The target is a plasmid stabilization system protein from Planctomycetota.

Target sequence: MKIHIKKSARKELMKLPDNILIKTFKTILSLSDNPYPGGFDKVEGKDNQLRLWIDKNYRILYGINSNKDRLDIVAIRHKSEKIYK

Starting nanobody, numbered sequentially along the chain: QVQLQESGGGLVQAGGSLRLSCTVSGRTSSDYAMGWFRQAAGKGREFVAAMFSSTGKGYHTDSVKGRFTISKDSAKNTMYLQMNSLKPEDTAVYYCAHMNLDYTSDGLYITLNWGQGTQVTVSS

A model of the two together, with the target as the first chain:
Amino acid sequence: MKIHIKKSARKELMKLPDNILIKTFKTILSLSDNPYPGGFDKVEGKDNQLRLWIDKNYRILYGINSNKDRLDIVAIRHKSEKIYK
Amino acid sequence: QVQLQESGGGLVQAGGSLRLSCTVSGRTSSDYAMGWFRQAAGKGREFVAAMFSSTGKGYHTDSVKGRFTISKDSAKNTMYLQMNSLKPEDTAVYYCAHMNLDYTSDGLYITLNWGQGTQVTVSS
């Protein structure tokens, strides 16, 4: 599975505390193996976008391309931030 | 096209040690990360350790920190996982992973390749 981390999402990753950054990369690699784990959700109003909790305070926004061979990482946000932009 | 060959698994008593090896062949970029994941029976695949080619800096999951050490021998294109003070809970199939890193203007592209896995069994 190929993985693409959007430029804006990469910038958000670089701002995360180290412990959250490690959890985020673990989650990304797990999603590349199974993009539909327990607890995933569809983002309403967004074309083909999914979300999952990284831990109790952070969420990842992601998608799978039409060929189902690439995981796209769109955003990583604290629970107090809006992720529907 | 990256090919990974793992070795060093086996059966060991609790408190013992093993060293896993992962040899990389085929085309790689100069920027990559390599790591180990493990999968116990009936469970999902779990991150164990990783390192980036550029820094040689290792990262370990908390449950193995202080017991496991990731390292590489660049001349042999081989990554190692030294596993000390093994516990029965470390029993799993261990998979080597290679992540080719491609930094572009629109983001980071990662190509992920897996090895076949090697069984590690720790008896009490």

All structures here, and all verdicts on whether binding rises, falls or holds, are computed rather than measured.

## Trial 1: position 103

Q: Is the binder with Y to V at position 103 predicted to bind better, worse or the same as the starting design, our first reference?

A: About the same, so the reference stays. In the binder's CDR3 loop, tyrosine and valine both rest against target R10, which suggests that this contact needs no aromatic ring.

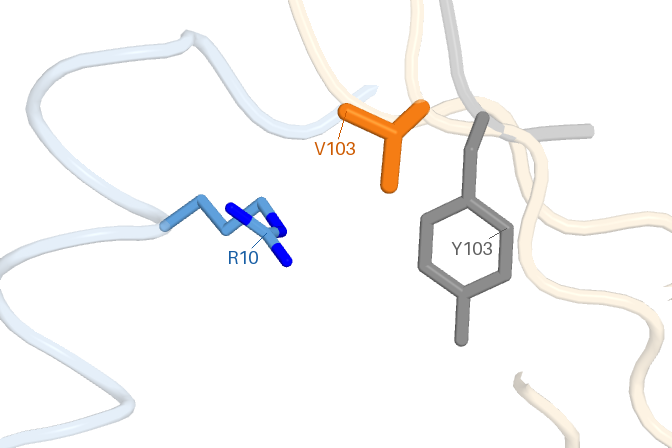
Y to V at position 103 beside target R10, with the old side chain gray, the new one orange and the target blue. Here and below, any dashes link polar atoms that lie close in one sampled model; the text goes by what most predictions agree on, which may be fewer bonds.

## Trial 2: positions 103, 108 and 109

Q: Assume Y to F at position 103, L to H at 108 and Y to S at 109, all in CDR3. Is binding predicted to drop?

A: Yes, and the reference stays. Binder L108 normally pairs its backbone with target I5 and touches I5 and R10, while binder Y103 and Y109 meet target R10 and H4 respectively. The variant cannot be placed reliably. Losing nonpolar surface at 108 and 109 is a plausible cause.

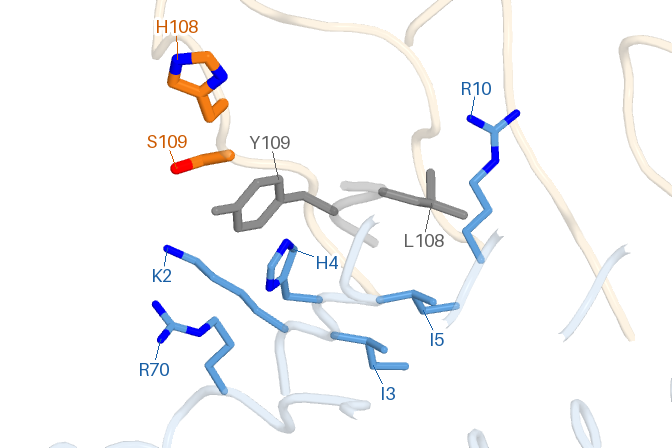
L to H at position 108 and Y to S at 109, overlaid on the reference pose near target H4, I5 and R10.

## Trial 3: positions 99, 107 and 108

Q: Is predicted binding lower or higher after M to Y at position 99, G to E at 107 and L to F at 108?

A: Lower, so these CDR3 replacements are dropped. In the reference, M99 grazes target L29 and G107 grazes target H4, I5 and K7. The variant's placement is uncertain, but larger side chains may crowd the pairing of binder 108 with target I5.

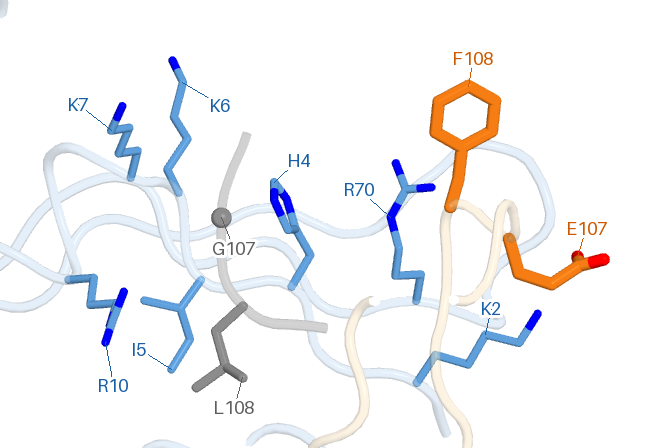
L to F at position 108 and G to E at 107, overlaid on the reference pose near target H4, I5, K7 and R10.

## Trial 4: positions 59 and 112

Q: What happens to predicted binding with Y to G at position 59 and L to R at 112?

A: It improves greatly, and this becomes the reference. In CDR3, R112 keeps leucine's contact with target L29, and its charged tip adds a hydrogen bond to target S32 and a salt bridge to D33. In CDR2, Y59 has no steady contact, while G59 brushes target I22. Binder A33, F52 and K57 now reach target F25, L21 and D18 respectively. Removing the tyrosine may let CDR2 settle closer, though neither replacement can be credited alone.

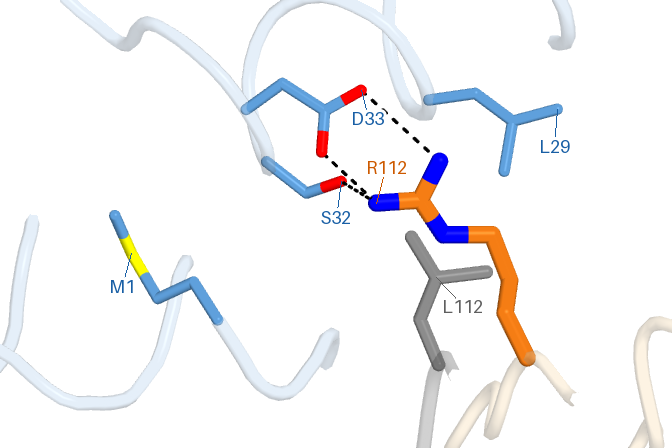
L to R at position 112, with target L29, S32 and D33.

## Trial 5: positions 50 and 110

Q: With A to E at position 50 and I to G at 110, would you expect a stronger or weaker binder?

A: Far weaker in the prediction, so neither is kept. In the reference, A50 of CDR2 sits against target F25, and I110 of CDR3 holds target I3 through both backbone and side chain. No dependable complex emerges for the variant. Glutamate probably puts a charge against a nonpolar ring, while glycine removes packing and may loosen the backbone.

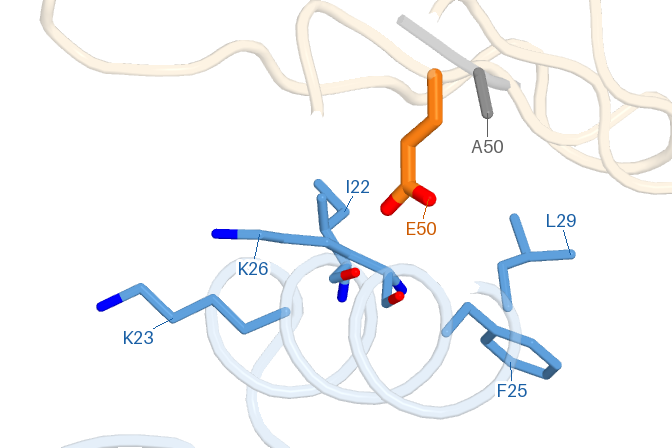
A to E at position 50, with target I22, F25 and K26.

## Trial 6: positions 57, 103 and 107

Q: Is predicted binding better, worse or the same with K to Q at position 57, Y to F at 103 and G to T at 107?

A: Far worse, and the reference stands. In CDR2, Q57 hydrogen-bonds to target D18 and the L16 backbone but loses lysine's salt bridge to D18. Binder F103 adds target K7, T107 leans on target H4, and D106 moves its backbone bond from target H4 to K7. Binder D31 even gains a salt bridge to target R10, and F52 reaches target M14. The lost charge at 57 may matter, but the contacts do not explain so large a fall.

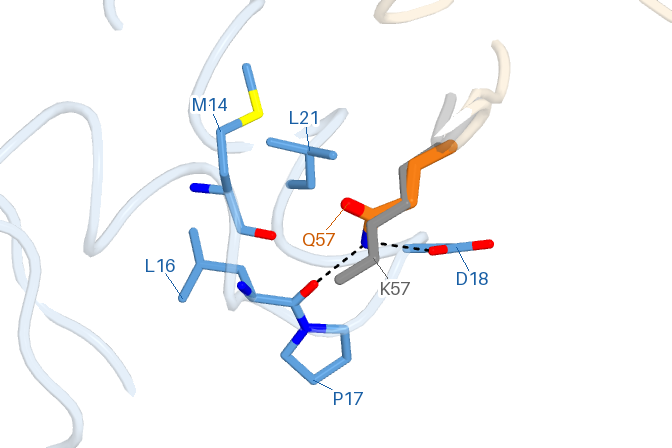
K to Q at position 57 near target L16, D18 and L21, with the reference overlaid on the variant's pose.

## Trial 7: position 101

Q: Assume L to F at position 101 is introduced. Is binding predicted to drop?

A: No, it is predicted to rise, giving a new reference. L101 in CDR3 makes no lasting contact, whereas F101 reaches target F25. The larger, flat ring probably covers nonpolar surface that leucine misses.

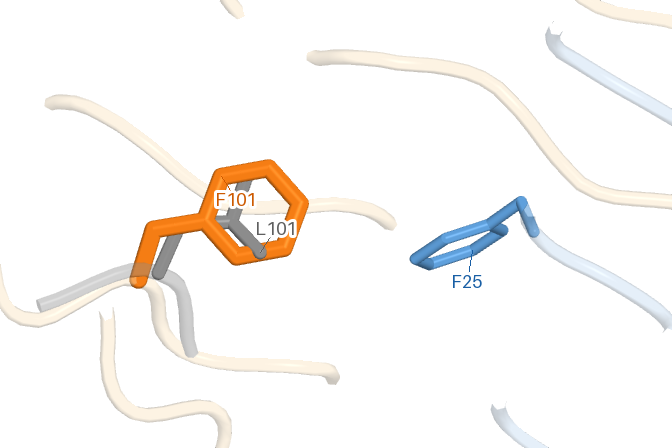
L to F at position 101, with target F25.

## Trial 8: positions 103, 107 and 110

Q: Is modelled binding lower or higher after Y to T at position 103, G to P at 107 and I to L at 110?

A: Neither; it is essentially the same, and the reference stays. In CDR3, T103 makes a backbone hydrogen bond to target K7, P107 lies along target H4, I5 and K6, and L110 adds target I5 and F25. CDR2 also gains contacts with target R10 and M14. Losses may offset these gains: binder F101 leaves target F25, D106 loses its bond to target H4, and R112 slips off target L29.

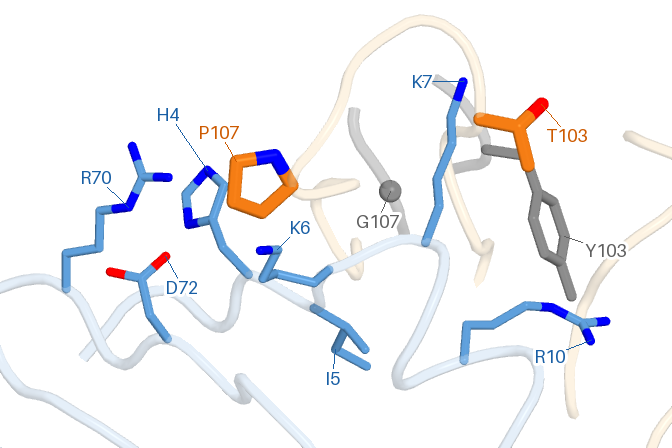
G to P at position 107 and Y to T at 103, with target H4, I5, K6, K7 and R10.

## Trial 9: positions 52, 101 and 106

Q: What happens to computed binding with F to Y at position 52, F to S at 101 and D to S at 106?

A: It gets much weaker, so the reference stays. There, F52 of CDR2 covers target L21 and F25, F101 also meets F25, and D106 makes backbone bonds with target H4 and K7. The variant has no trustworthy placement. Removing one ring and adding a hydroxyl to another probably suits this nonpolar patch poorly.

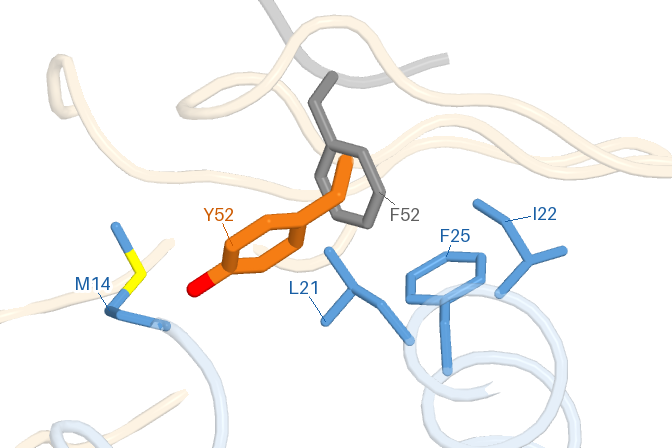
F to Y at position 52, with target M14, L21 and F25.

## Trial 10: position 101

Q: With F to P at position 101, would you call the modelled binder stronger or weaker?

A: Weaker, so F101 stays. Proline loses the contact with target F25 and finds no steady substitute. It may also bend the loop, but leucine's similar shortfall points to the missing ring.

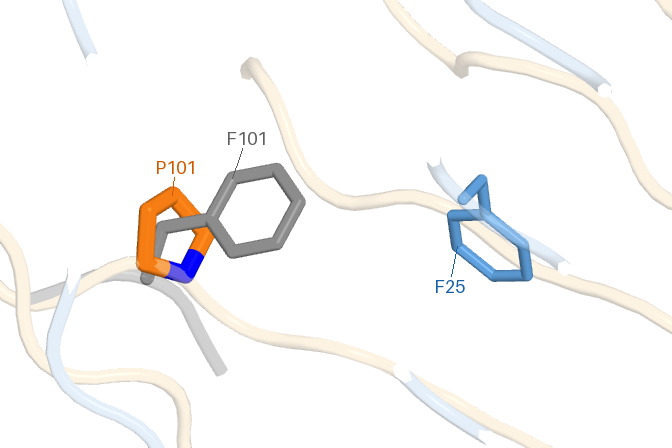
F to P at position 101, with target F25.

## Trial 11: positions 59 and 108

Q: Is predicted binding better, worse or the same with G to S at position 59 and L to F at 108?

A: Worse, and both are discarded. Binder S59 presses on target I22, F108 keeps leucine's contacts, and Y109 gains target K2 and R70. However, framework T61 loses its hydrogen bond to target K26. The added bulk may shift how the binder sits.

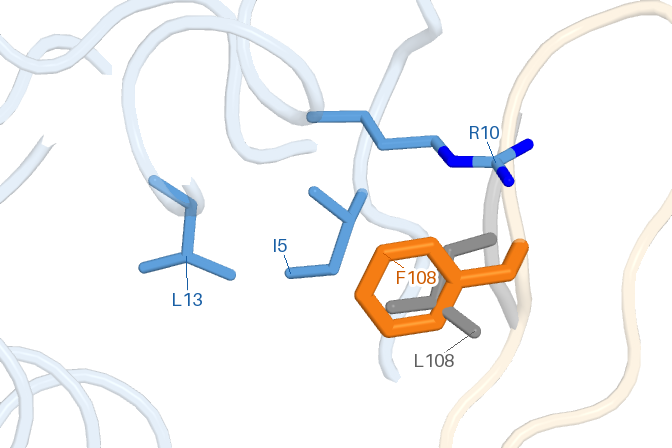
L to F at position 108, with target I5, R10 and L13.

## Trial 12: positions 58, 106 and 110

Q: Assume G to F at position 58, D to R at 106 and I to L at 110. Is binding predicted to drop?

A: No, it is predicted to rise, and all three enter the reference. Binder L110 keeps its hold on target I3 and adds F25. F58 in CDR2 only skims target D18 and I22, and R106 gives up aspartate's backbone bonds. Binder F52 and T55 gain target M14, and S54 hydrogen-bonds to target R10. Binder M99, F101 and Y103 leave target L29, F25 and R10 respectively, with F101 lying against target I5, R10, L13 and M14. This repacking may explain the gain, but no replacement is isolated.

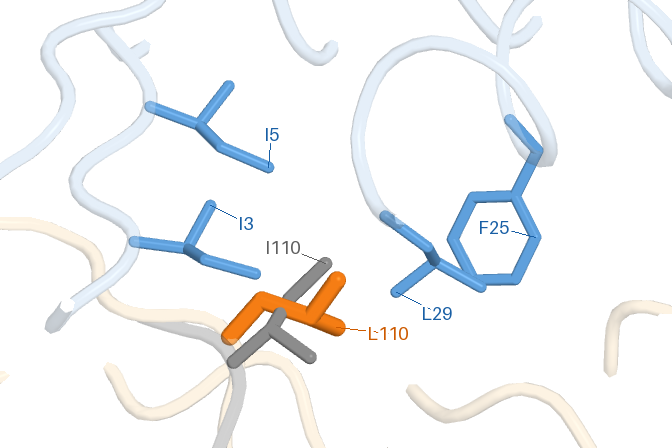
I to L at position 110, with target I3, I5 and F25.

## Trial 13: positions 58, 59 and 101

Q: Is predicted binding lower or higher after F to A at position 58, G to Y at 59 and F to L at 101?

A: Much lower, so the reference holds. Its F58 and G59 touch the target only lightly, while F101 nestles among target I5, R10, L13 and M14. The variant's geometry is unresolved, but leucine has already trailed phenylalanine at 101, and tyrosine at 59 may crowd target I22.

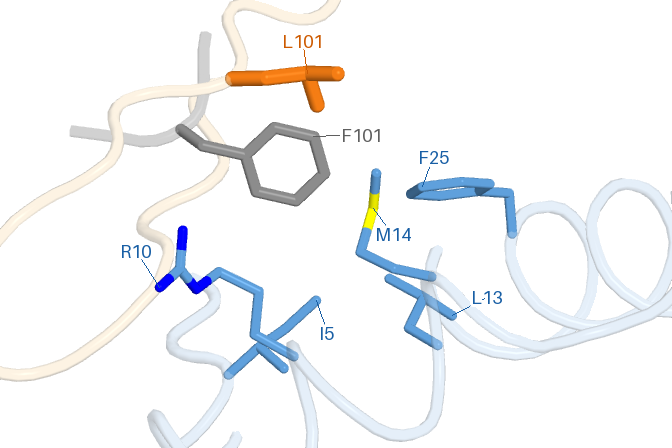
F to L at position 101, with target I5, R10, L13 and M14.

## Trial 14: positions 59 and 109

Q: What happens to modelled binding with G to N at position 59 and Y to N at 109?

A: It weakens sharply, and neither is kept. The reference's Y109 lies against target H4 and R70, and its G59 sits close to target I22. With no convincing fit for the variant, we can only infer that asparagine is too small at 109, too large at 59, or both.

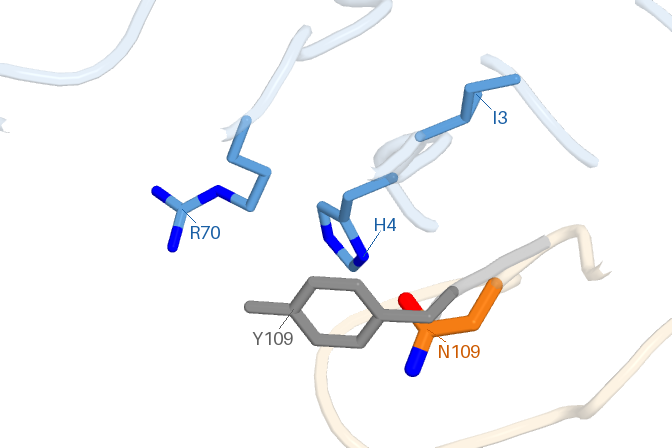
Y to N at position 109, with target I3, H4 and R70.

## Trial 15: positions 52 and 99

Q: With F to E at position 52 and M to N at 99, would you expect a stronger or weaker binder?

A: Much weaker, as computed, so the reference remains. Its F52 spans target M14, L21 and F25, and its M99 also meets F25. The variant finds no clear binding position, probably because charged and polar groups are costly to bury on this greasy helical face.

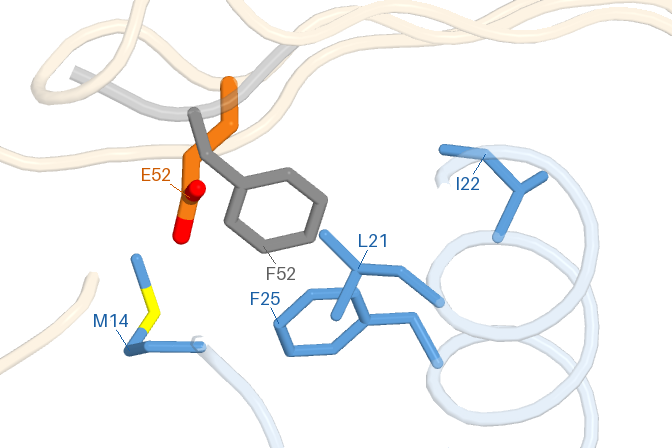
F to E at position 52, with target M14, L21 and F25.

## Trial 16: position 108

Q: Is predicted binding better, worse or the same with L to W at position 108?

A: Far worse, so leucine stays. Tryptophan preserves the backbone pairing with target I5 and the contact with R10, but stops packing against I5 and K7. Binder F101 loses target I5 and M14, and S54 loses its bond to target R10. New contacts from binder M99, R106 and R112 do not compensate. The bulky indole seems to push its neighbours out of place.

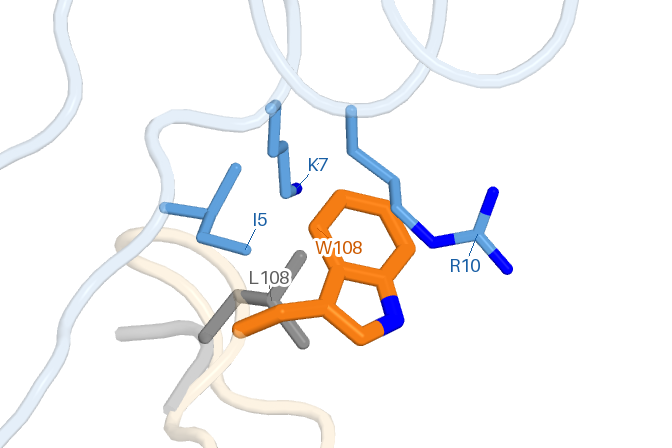
L to W at position 108, with target I5, K7 and R10.

## Trial 17: positions 99 and 110

Q: Assume M to Q at position 99 and L to F at 110. Is binding predicted to drop?

A: Yes, steeply, and the reference is unchanged. Its M99 and L110 both touch target F25, and L110 also pairs with target I3. The variant cannot be positioned with confidence. Glutamine may be too polar beside F25, or phenylalanine too bulky beside the strand.

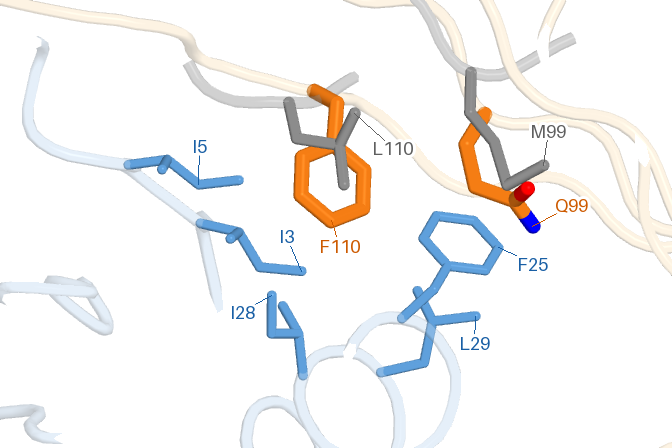
L to F at position 110 and M to Q at 99, with target I3, F25 and L29.

## The resulting design

The best design comes from trial 12 and is predicted to bind far better than the start, with a confidently modelled interface. It carries G to F at position 58, Y to G at 59, L to F at 101, D to R at 106, I to L at 110 and L to R at 112.

Final sequence: QVQLQESGGGLVQAGGSLRLSCTVSGRTSSDYAMGWFRQAAGKGREFVAAMFSSTGKFGHTDSVKGRFTISKDSAKNTMYLQMNSLKPEDTAVYYCAHMNFDYTSRGLYLTRNWGQGTQVTVSS

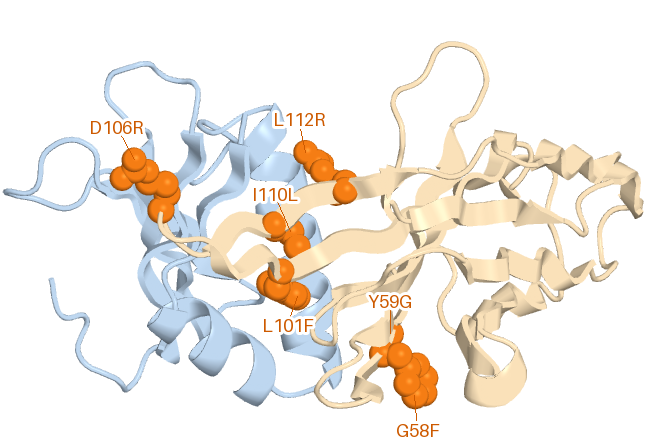
The final complex, with the target pale blue, the binder pale orange and the side chains that differ from the start as orange spheres.

The predictions favor a CDR3 that pairs its backbone with the target strand at I3 and I5. Leucine suits binder position 108, leucine or isoleucine suits 110, and Y109 between them covers target H4 and R70. Phenylalanine at binder position 101 has direct support from single replacements, while 103 tolerates valine.

Against the target's helical patch of M14, L21, F25 and L29, they favor nonpolar binder residues: A33, F37, A50, F52 and M99. Polar partners surround these, with binder K57 meeting target D18, D31 and S54 meeting target R10, and T61 meeting target K26. Binder G59 and R112 are favored as a pair, whereas F58 and R106 have no demonstrated role of their own.

The clearest thing to avoid is tryptophan at binder position 108. With less certainty, because the replacements come in groups, the predictions also disfavor other rings at 108, polar groups at 50, 52 or 99, losing the charge at 57, anything larger than glycine at 59, small polar residues at 109, and glycine or phenylalanine at 110.